# Tuning a minibinder against a ferredoxin subunit

The target was the ferredoxin subunit of a non-heme iron oxygenase from Pseudomonadota, and the binder was a helical protein of 77 residues.

Target sequence: MADWVDLIAKSDLEPEDVTPVEHGGRRLAVYDAPDGVYVTLATCTHGGADLTDGYFDGHLIECPLHQGCFDIRDGKPLGAPVTRPLKTFEARVVDGRVQVRL

Starting binder sequence: SIYERVFEAHLEDFIRELARRSKRPITEKKLRGMAAHVFRKLVAEMERRGKHYSFEELSAMFKDKLDEFIEEVLRKQ

Folding the sequences together gives this model.
């Protein structure tokens, strides 16, 4: 298993929204969801758009380019035009910091 | 298409109004994503109804939905 990586302070997240975080050359999306934090790649699997510019509500992230939707908890595509799942990472908050397993 | 024309006709006013009134700064990209979300819901509703609507009718509906969305966003702040 990969070690936990420190990403960002919880207080630096956009509240109830998605925040872009770069780590090691990867663009990540960090979500402040009702039940905790989630982390996915920031790049939509359809067309390469930045998901952090999209609409976020609950556990749904909508791609800004073609409005494809994913569930942030498991990356599952929720219908056309998206068909490939979004990469997700295990995430937690420890001592006010968002950590991820890449 | 008529849908694309309706969307573009209202985007600038929505961006300006919500950016002006929001207590938090919101990027233009984020504002555009919000408008697209509202528009997608309108189009889905129109397709479900199966009725034909003119440009003027769609524009009025879209503007009303954008105004409602602005108030919802501001209420949460």
């Amino acid at each position: 298993m990969a070690d936990w990586v420190d990403l960002i302070a919880k207080s630096d997240l956009e509240p109830e929204d998605v925040t872009p975080v770069e780590h090691g050359g990867r663009r990540l999306a960090v979500y402040d969801a009702p039940d905790g934090v989630y982390v996915t790649l920031a790049t939509c699997t359809h067309g390469g758009a930045d998901l952090t510019d999209g609409y976020f509500d609950g556990h749904l992230i909508e791609c800004p380019l073609h409005q494809g939707c994913f569930d942030i908890r498991d990356g599952k595509p929720l219908g056309a035009p998206v068909t490939r799942p979004l990469k997700t990472f295990e995430a937690r908050v420890v001592d006010g910091r968002v950590q991820v397993r890449l | 298409s008529i849908y694309e024309r309706v969307f573009e006709a209202h985007l600038e006013d929505f961006i300006r109004e919500l950016a002006r009134r929001s207590k938090r700064p919101i990027t233009e990209k984020k504002l555009r994503g919000m408008a697209a979300h509202v528009f997608r819901k309108l189009v889905a509703e129109m397709e479900r109804r199966g009725k034909h609507y003119s440009f003027e009718e769609l524009s009025a509906m879209f503007k009303d939905k954008l105004d409602e969305f602005i108030e919802e966003v501001l209420r949460k702040q």

The site considered here comprised target residues D12, T52 and D53 in helices; V18, Y55, E62 and Q67 in strands; and E14, P15, E16, D17, G54 and P64 in loops. It combined many acidic side chains with an aromatic ring and proline surfaces.

All structures and outcomes below were computed rather than measured. The starting design, which served as the first running best, could not be placed reliably on the target.

## Step 1: H37W + R40N

Relative to the running best, H37W + R40N weakened the predicted interaction. These helix 2 replacements enlarged an aromatic ring and removed a positive charge. Neither design had a dependable pose, so no contact could be blamed. The pair was discarded.

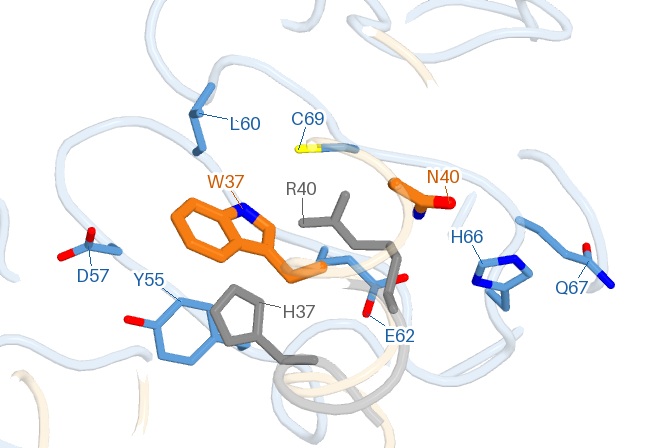
H37W + R40N near target Y55, E62 and Q67, with old side chains gray, new ones orange and target residues blue. Dashes in these pictures mark polar contacts in a single prediction; some don't hold up in repeat predictions, and the text doesn't count them.

## Step 2: K30N

For the K30N variant, computed binding strength shrank. A long, positive side chain in helix 2 became short and neutral, which may have reduced attraction to the acidic site, although the pose remained uncertain. K30 stayed.

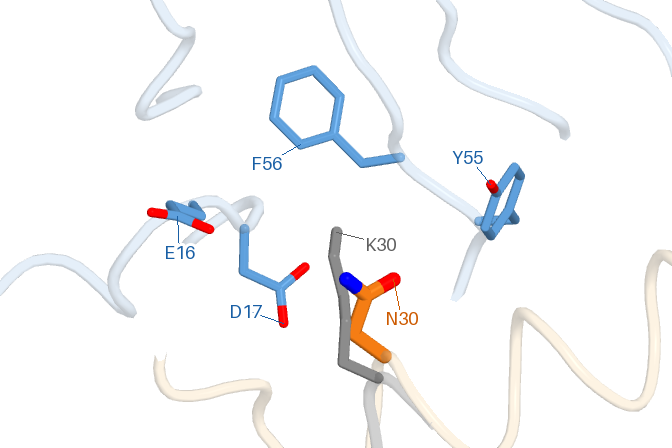
K30N near target E16, D17 and Y55, with the old binder laid onto the new pose.

## Step 3: R32E + V38F + K65F

Predicted binding by R32E + V38F + K65F trailed that of the running best. The set reversed a charge in helix 2 and added aromatic bulk to helices 2 and 3. Without a reliable pose, the cause was unclear. None was kept.

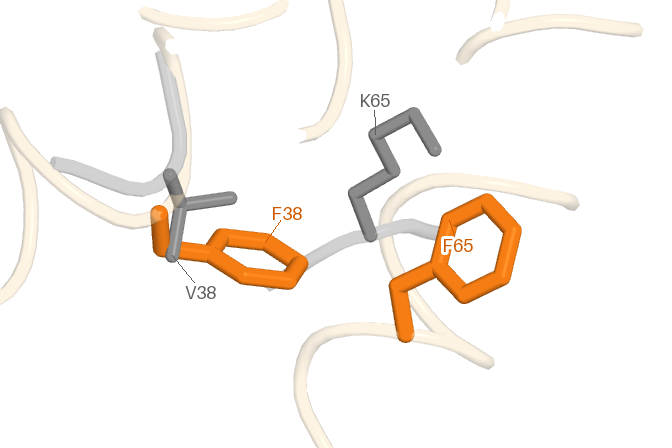
V38F + K65F, with no target residue close enough to draw.

## Step 4: K29E + H37W + R40Y

Within the binder, K29E + H37W + R40Y decreased the expected affinity. Helix 2 lost positive charges and gained a negative one, plausibly a poor match for an acidic surface. The placement was still unresolved, and the set was dropped.

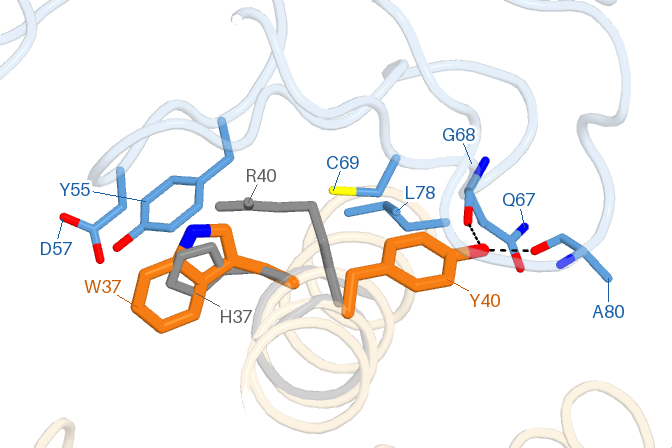
H37W + R40Y near target Y55, Q67 and C69, with the old binder laid onto the new pose.

## Step 5: R24T + K30F

Engineered into the running best, R24T + K30F loosened modelled binding. Positive charge was removed from both helix 2 and the loop before it. Weaker electrostatic attraction was a possible cause, but no trustworthy contacts could confirm it. Both were rejected.

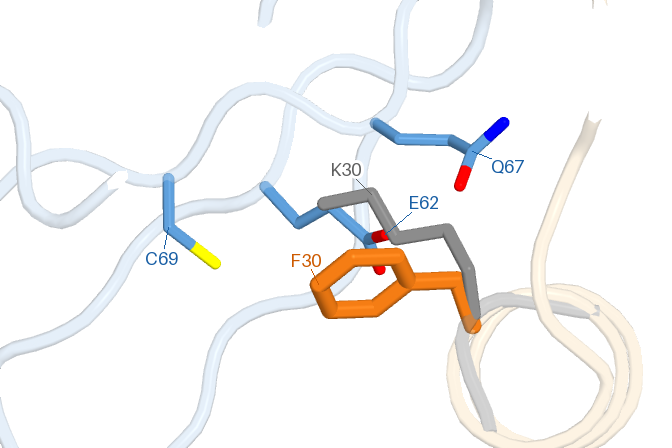
K30F near target E62, Q67 and C69, with the old binder laid onto the new pose.

## Step 6: K30R + H37V + F69V

Introducing K30R + H37V + F69V gave a decline in predicted binding. Position 30 kept its charge, while rings in helices 2 and 3 gave way to valine, which suits helices less well. The uncertain pose offered no explanation, and the set was abandoned.

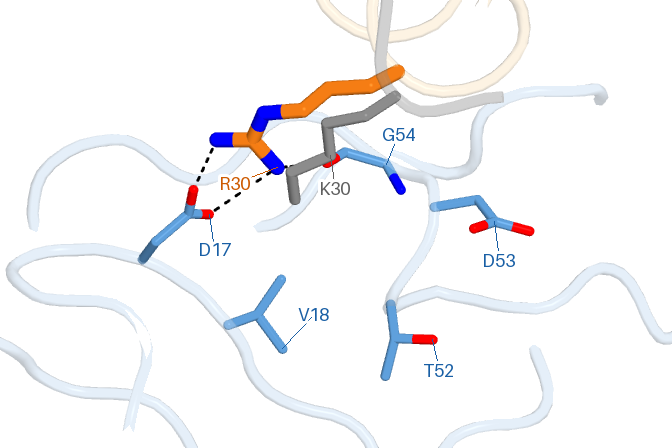
K30R near target D17, T52, D53 and G54.

## Step 7: R24K

R24K made the computed interaction neither stronger nor weaker. The loop retained a long, positive side chain, and the binder still lacked a convincing placement. With nothing gained, R24 remained.

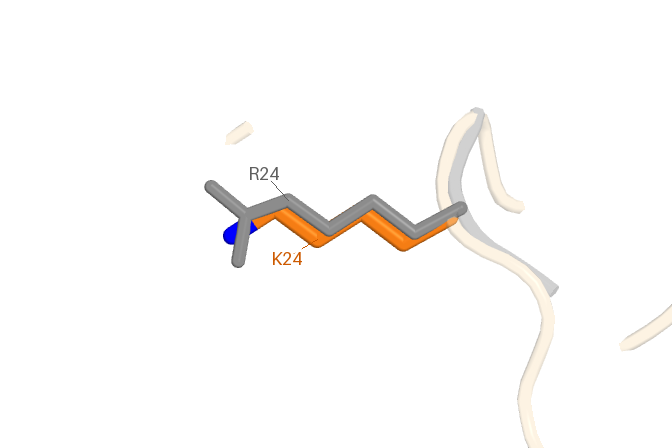
R24K, with the old binder laid onto the new pose and no target residue close enough to draw.

## Step 8: H37R

For the H37R variant, predicted binding strength fell. No reliable pose emerged, but the result suggested that adding positive charge to helix 2 was not sufficient, even against an acidic target. H37 was retained.

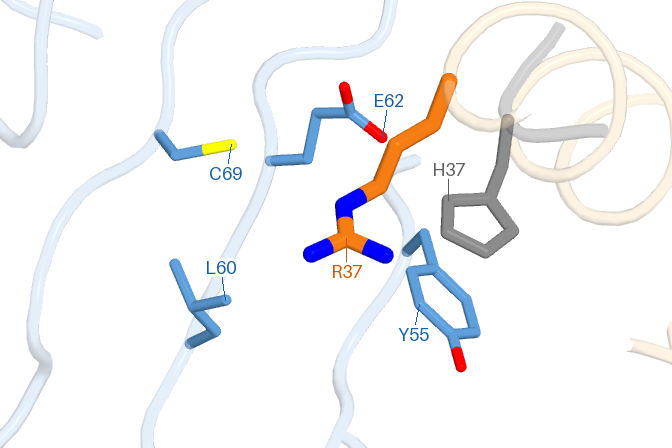
H37R near target Y55, L60, E62 and C69.

## Step 9: R24Y + K30A + A36I

Modelled binding by R24Y + K30A + A36I fell short of the running best. The loop and helix 2 each lost a positive charge, and position 36 grew bulkier. With the pose undefined, these effects could not be separated. The starting design stood.

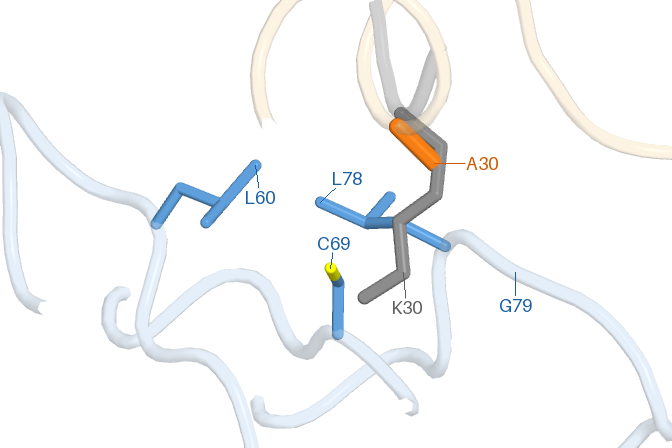
K30A near target L60, C69 and L78, with the old binder laid onto the new pose.

## Step 10: L18F + A36G + R40Y

L18F + A36G + R40Y increased the predicted affinity, and a credible pose appeared. In helix 2, Y40 packed against target Q67, which G36 just grazed. F18, in helix 1, made no persistent target contact.

Glycine may have allowed a closer approach while tyrosine supplied a flat packing surface. No replacement was isolated, however, and R40Y had also been in the weaker set of step 4. All were carried forward.

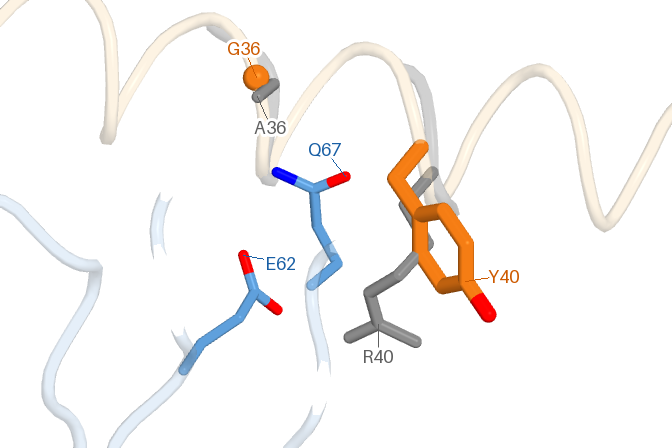
A36G + R40Y near target E62 and Q67.

## Step 11: R24G + K29L + Y40P

R24G + K29L + Y40P greatly loosened computed binding, and the pose became unreliable. Previously, R24 had formed a salt bridge with target E14 and rested on target P15, while K29 and Y40 had packed against target D53 and Q67, respectively. Glycine and leucine removed complementary charges, and proline probably distorted helix 2. Any of these could have contributed, and none was kept.

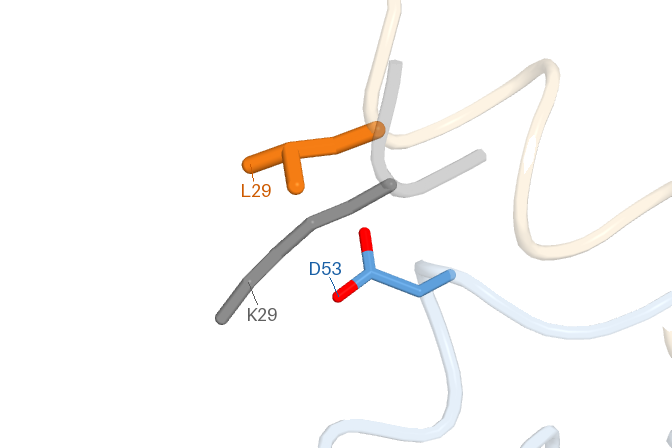
K29L near target D53, with the variant laid onto the earlier pose.

## Step 12: F39H

Introducing F39H produced no real shift in predicted binding. Neither ring made steady contact with the target from this helix 2 position, consistent with the tolerance. The running best was unchanged.

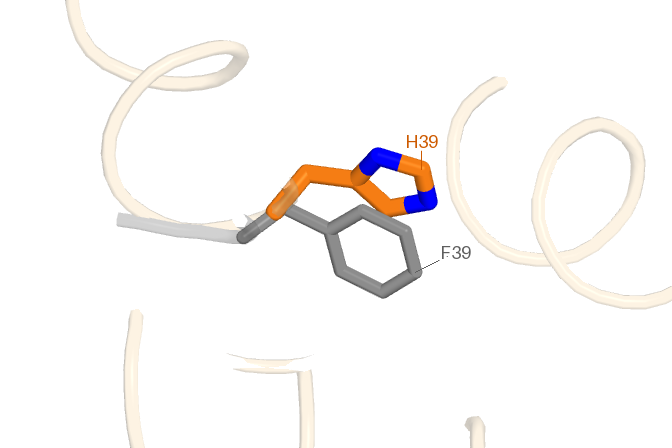
F39H, with no target residue close enough to draw.

## Step 13: F39H + R48E

Relative to the running best, F39H + R48E strengthened the modelled interaction. Since F39H alone had been neutral, the gain pointed to R48E, by itself or together with H39. Neither helix 2 position engaged the target consistently before or after, so contacts did not explain it. Both were adopted.

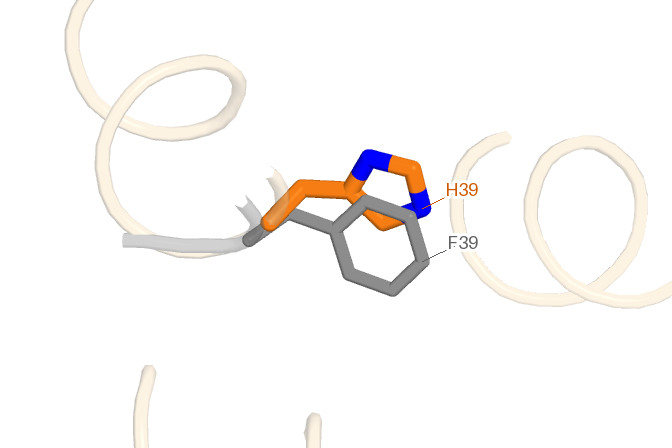
F39H from the paired replacement, with no target residue close enough to draw.

## Step 14: E12Q

For the E12Q variant, predicted binding strength grew markedly. Position 12, in helix 1, had no steady target contact in either form, but the pose shifted. Binder R21 now packed on target P15 and hydrogen-bonded to its backbone. Meanwhile, binder F69 left target Y55, and binder E17 approached the like-charged target E16.

Removing a negative charge may have eased long-range repulsion, letting helix 1 settle toward the acidic loop. E12Q joined the running best.

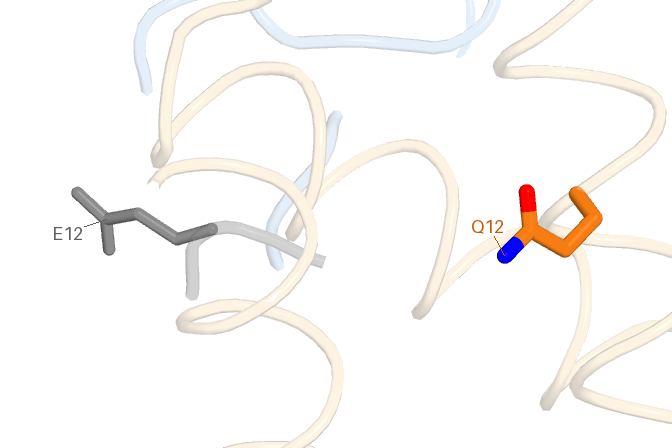
E12Q, with the old binder laid onto the new pose and no target residue close enough to draw.

## Step 15: F14M

Computed binding by F14M lagged far behind that of the running best. In helix 1, F14 had packed against target Y55, a contact that methionine did not sustain. The pose shifted: binder R21 lost target P15 to binder R24, binder F69 returned to target Y55, and binder E17 moved away from target E16. A rigid aromatic ring apparently held the helix in register better than a flexible chain. F14 stayed.

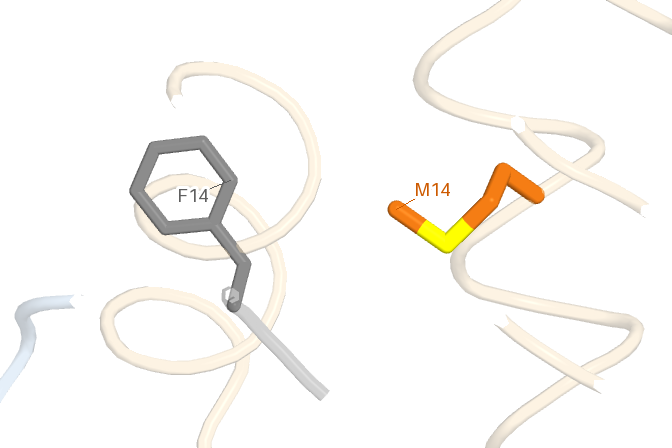
F14M, with the old binder laid onto the new pose and no target residue close enough to draw.

## Step 16: H37I

H37I sharply decreased the expected affinity and left no dependable pose. From helix 2, H37 had packed against target Y55 and E62 and hydrogen-bonded to the latter. Isoleucine offered neither a ring nor a polar group. Tryptophan, valine and arginine had also appeared here in weaker designs, suggesting that histidine's compact, polar ring fitted particularly well. It was retained.

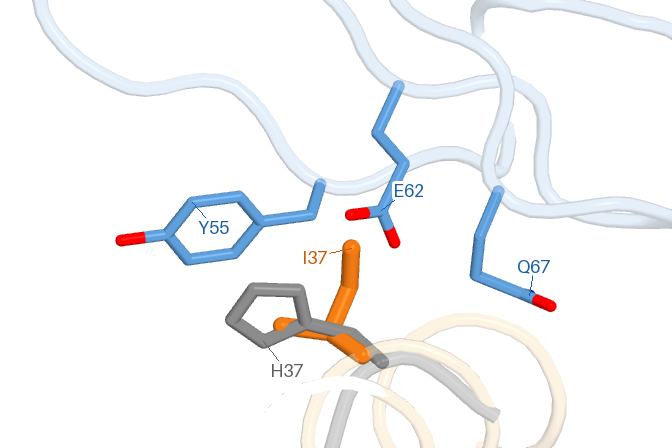
H37I near target Y55, E62 and Q67, with the variant laid onto the earlier pose.

## Step 17: G33T + G36R

G33T + G36R loosened predicted binding substantially, and the binder adopted a different pose. In helix 2, G33 had lightly brushed target D53 and P64, and G36 target Q67. T33 instead packed on target G54 and Y55, while R36 found no lasting partner. The added bulk probably displaced the helix, though neither replacement was tested alone. Both glycines remained.

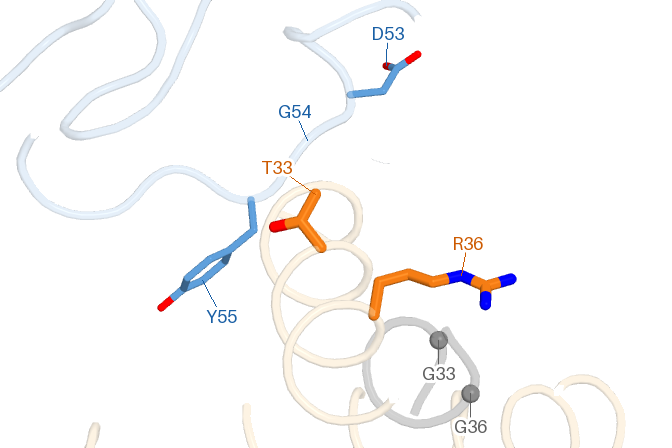
G33T + G36R near target D53, G54 and Y55, with the old binder laid onto the new pose.

## Step 18: G36Q

Introducing G36Q brought a steep decline in modelled binding, and the placement became uncertain. Glycine's slight contact with target Q67 had evidently understated its role: there was probably too little room for a long side chain. G36 was kept.

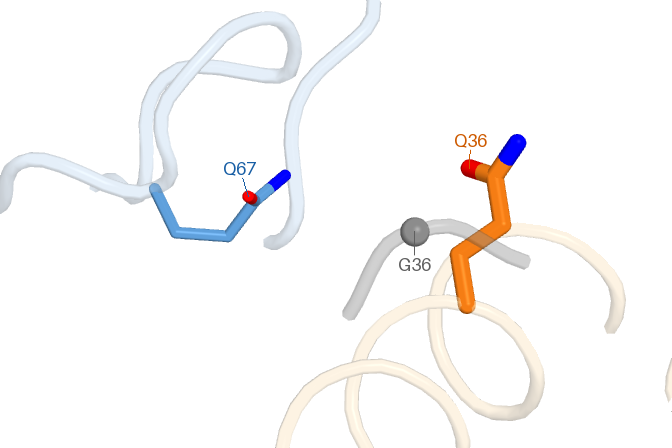
G36Q beside target Q67.

## Step 19: R21V + R24I

R21V + R24I made the predicted interaction far weaker, with no reliable pose. In helix 1, R21 had formed a salt bridge with target D17, packed on target P15 and E16, and hydrogen-bonded to the P15 backbone. In the loop, R24 had formed a salt bridge with target E14 and a hydrogen bond to the target D12 backbone. Short hydrocarbon side chains could reproduce none of these polar interactions, which probably explained the joint loss. The pair was rejected.

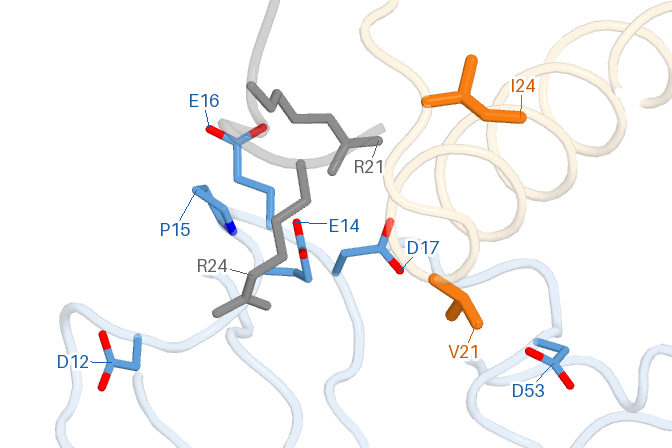
R21V + R24I near target D12, E14, P15 and D17, with the variant laid onto the earlier pose.

## The resulting design

The best design overall came from step 14 and carried E12Q + L18F + A36G + F39H + R40Y + R48E. It had a confidently modelled interface and far stronger predicted binding than the start.

Final binder sequence: SIYERVFEAHLQDFIREFARRSKRPITEKKLRGMAGHVHYKLVAEMEERGKHYSFEELSAMFKDKLDEFIEEVLRKQ

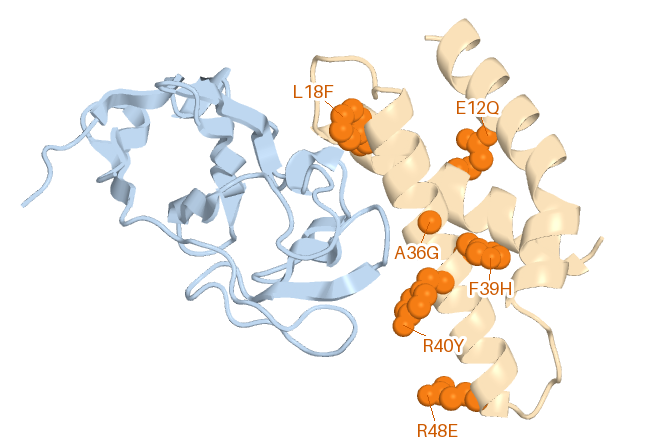
The final complex, with the target pale blue, the binder pale orange and side chains that differ from the start as orange spheres.

## What the predictions favor

Along the target's acidic edge, the predictions favored long, positive side chains. Binder R21 and R24 engaged target D17 and E14 and the nearby backbone, supported by a hydrogen bond from binder S22 to target E14. Binder K30 formed a salt bridge with target D17, hydrogen-bonded to the backbone of target T52 and G54, and joined binder K29 against target D53.

Around target Y55, they favored an aromatic ring at binder position 14 and histidine at 37, which also hydrogen-bonded to target E62. Binder M34 added packing on target G54 and Y55. Beside target Q67, the preferred arrangement was glycine at binder position 36 and tyrosine at 40, with glycine also retained at 33.

The models argued against crowding those glycines, replacing the interface rings with aliphatic chains or proline, and stripping charge from the contacting arginines and lysines. Away from the contacts, neutral glutamine was preferred to glutamate at binder position 12, yet the gain accompanying R48E cautioned against simply making the whole binder more positive.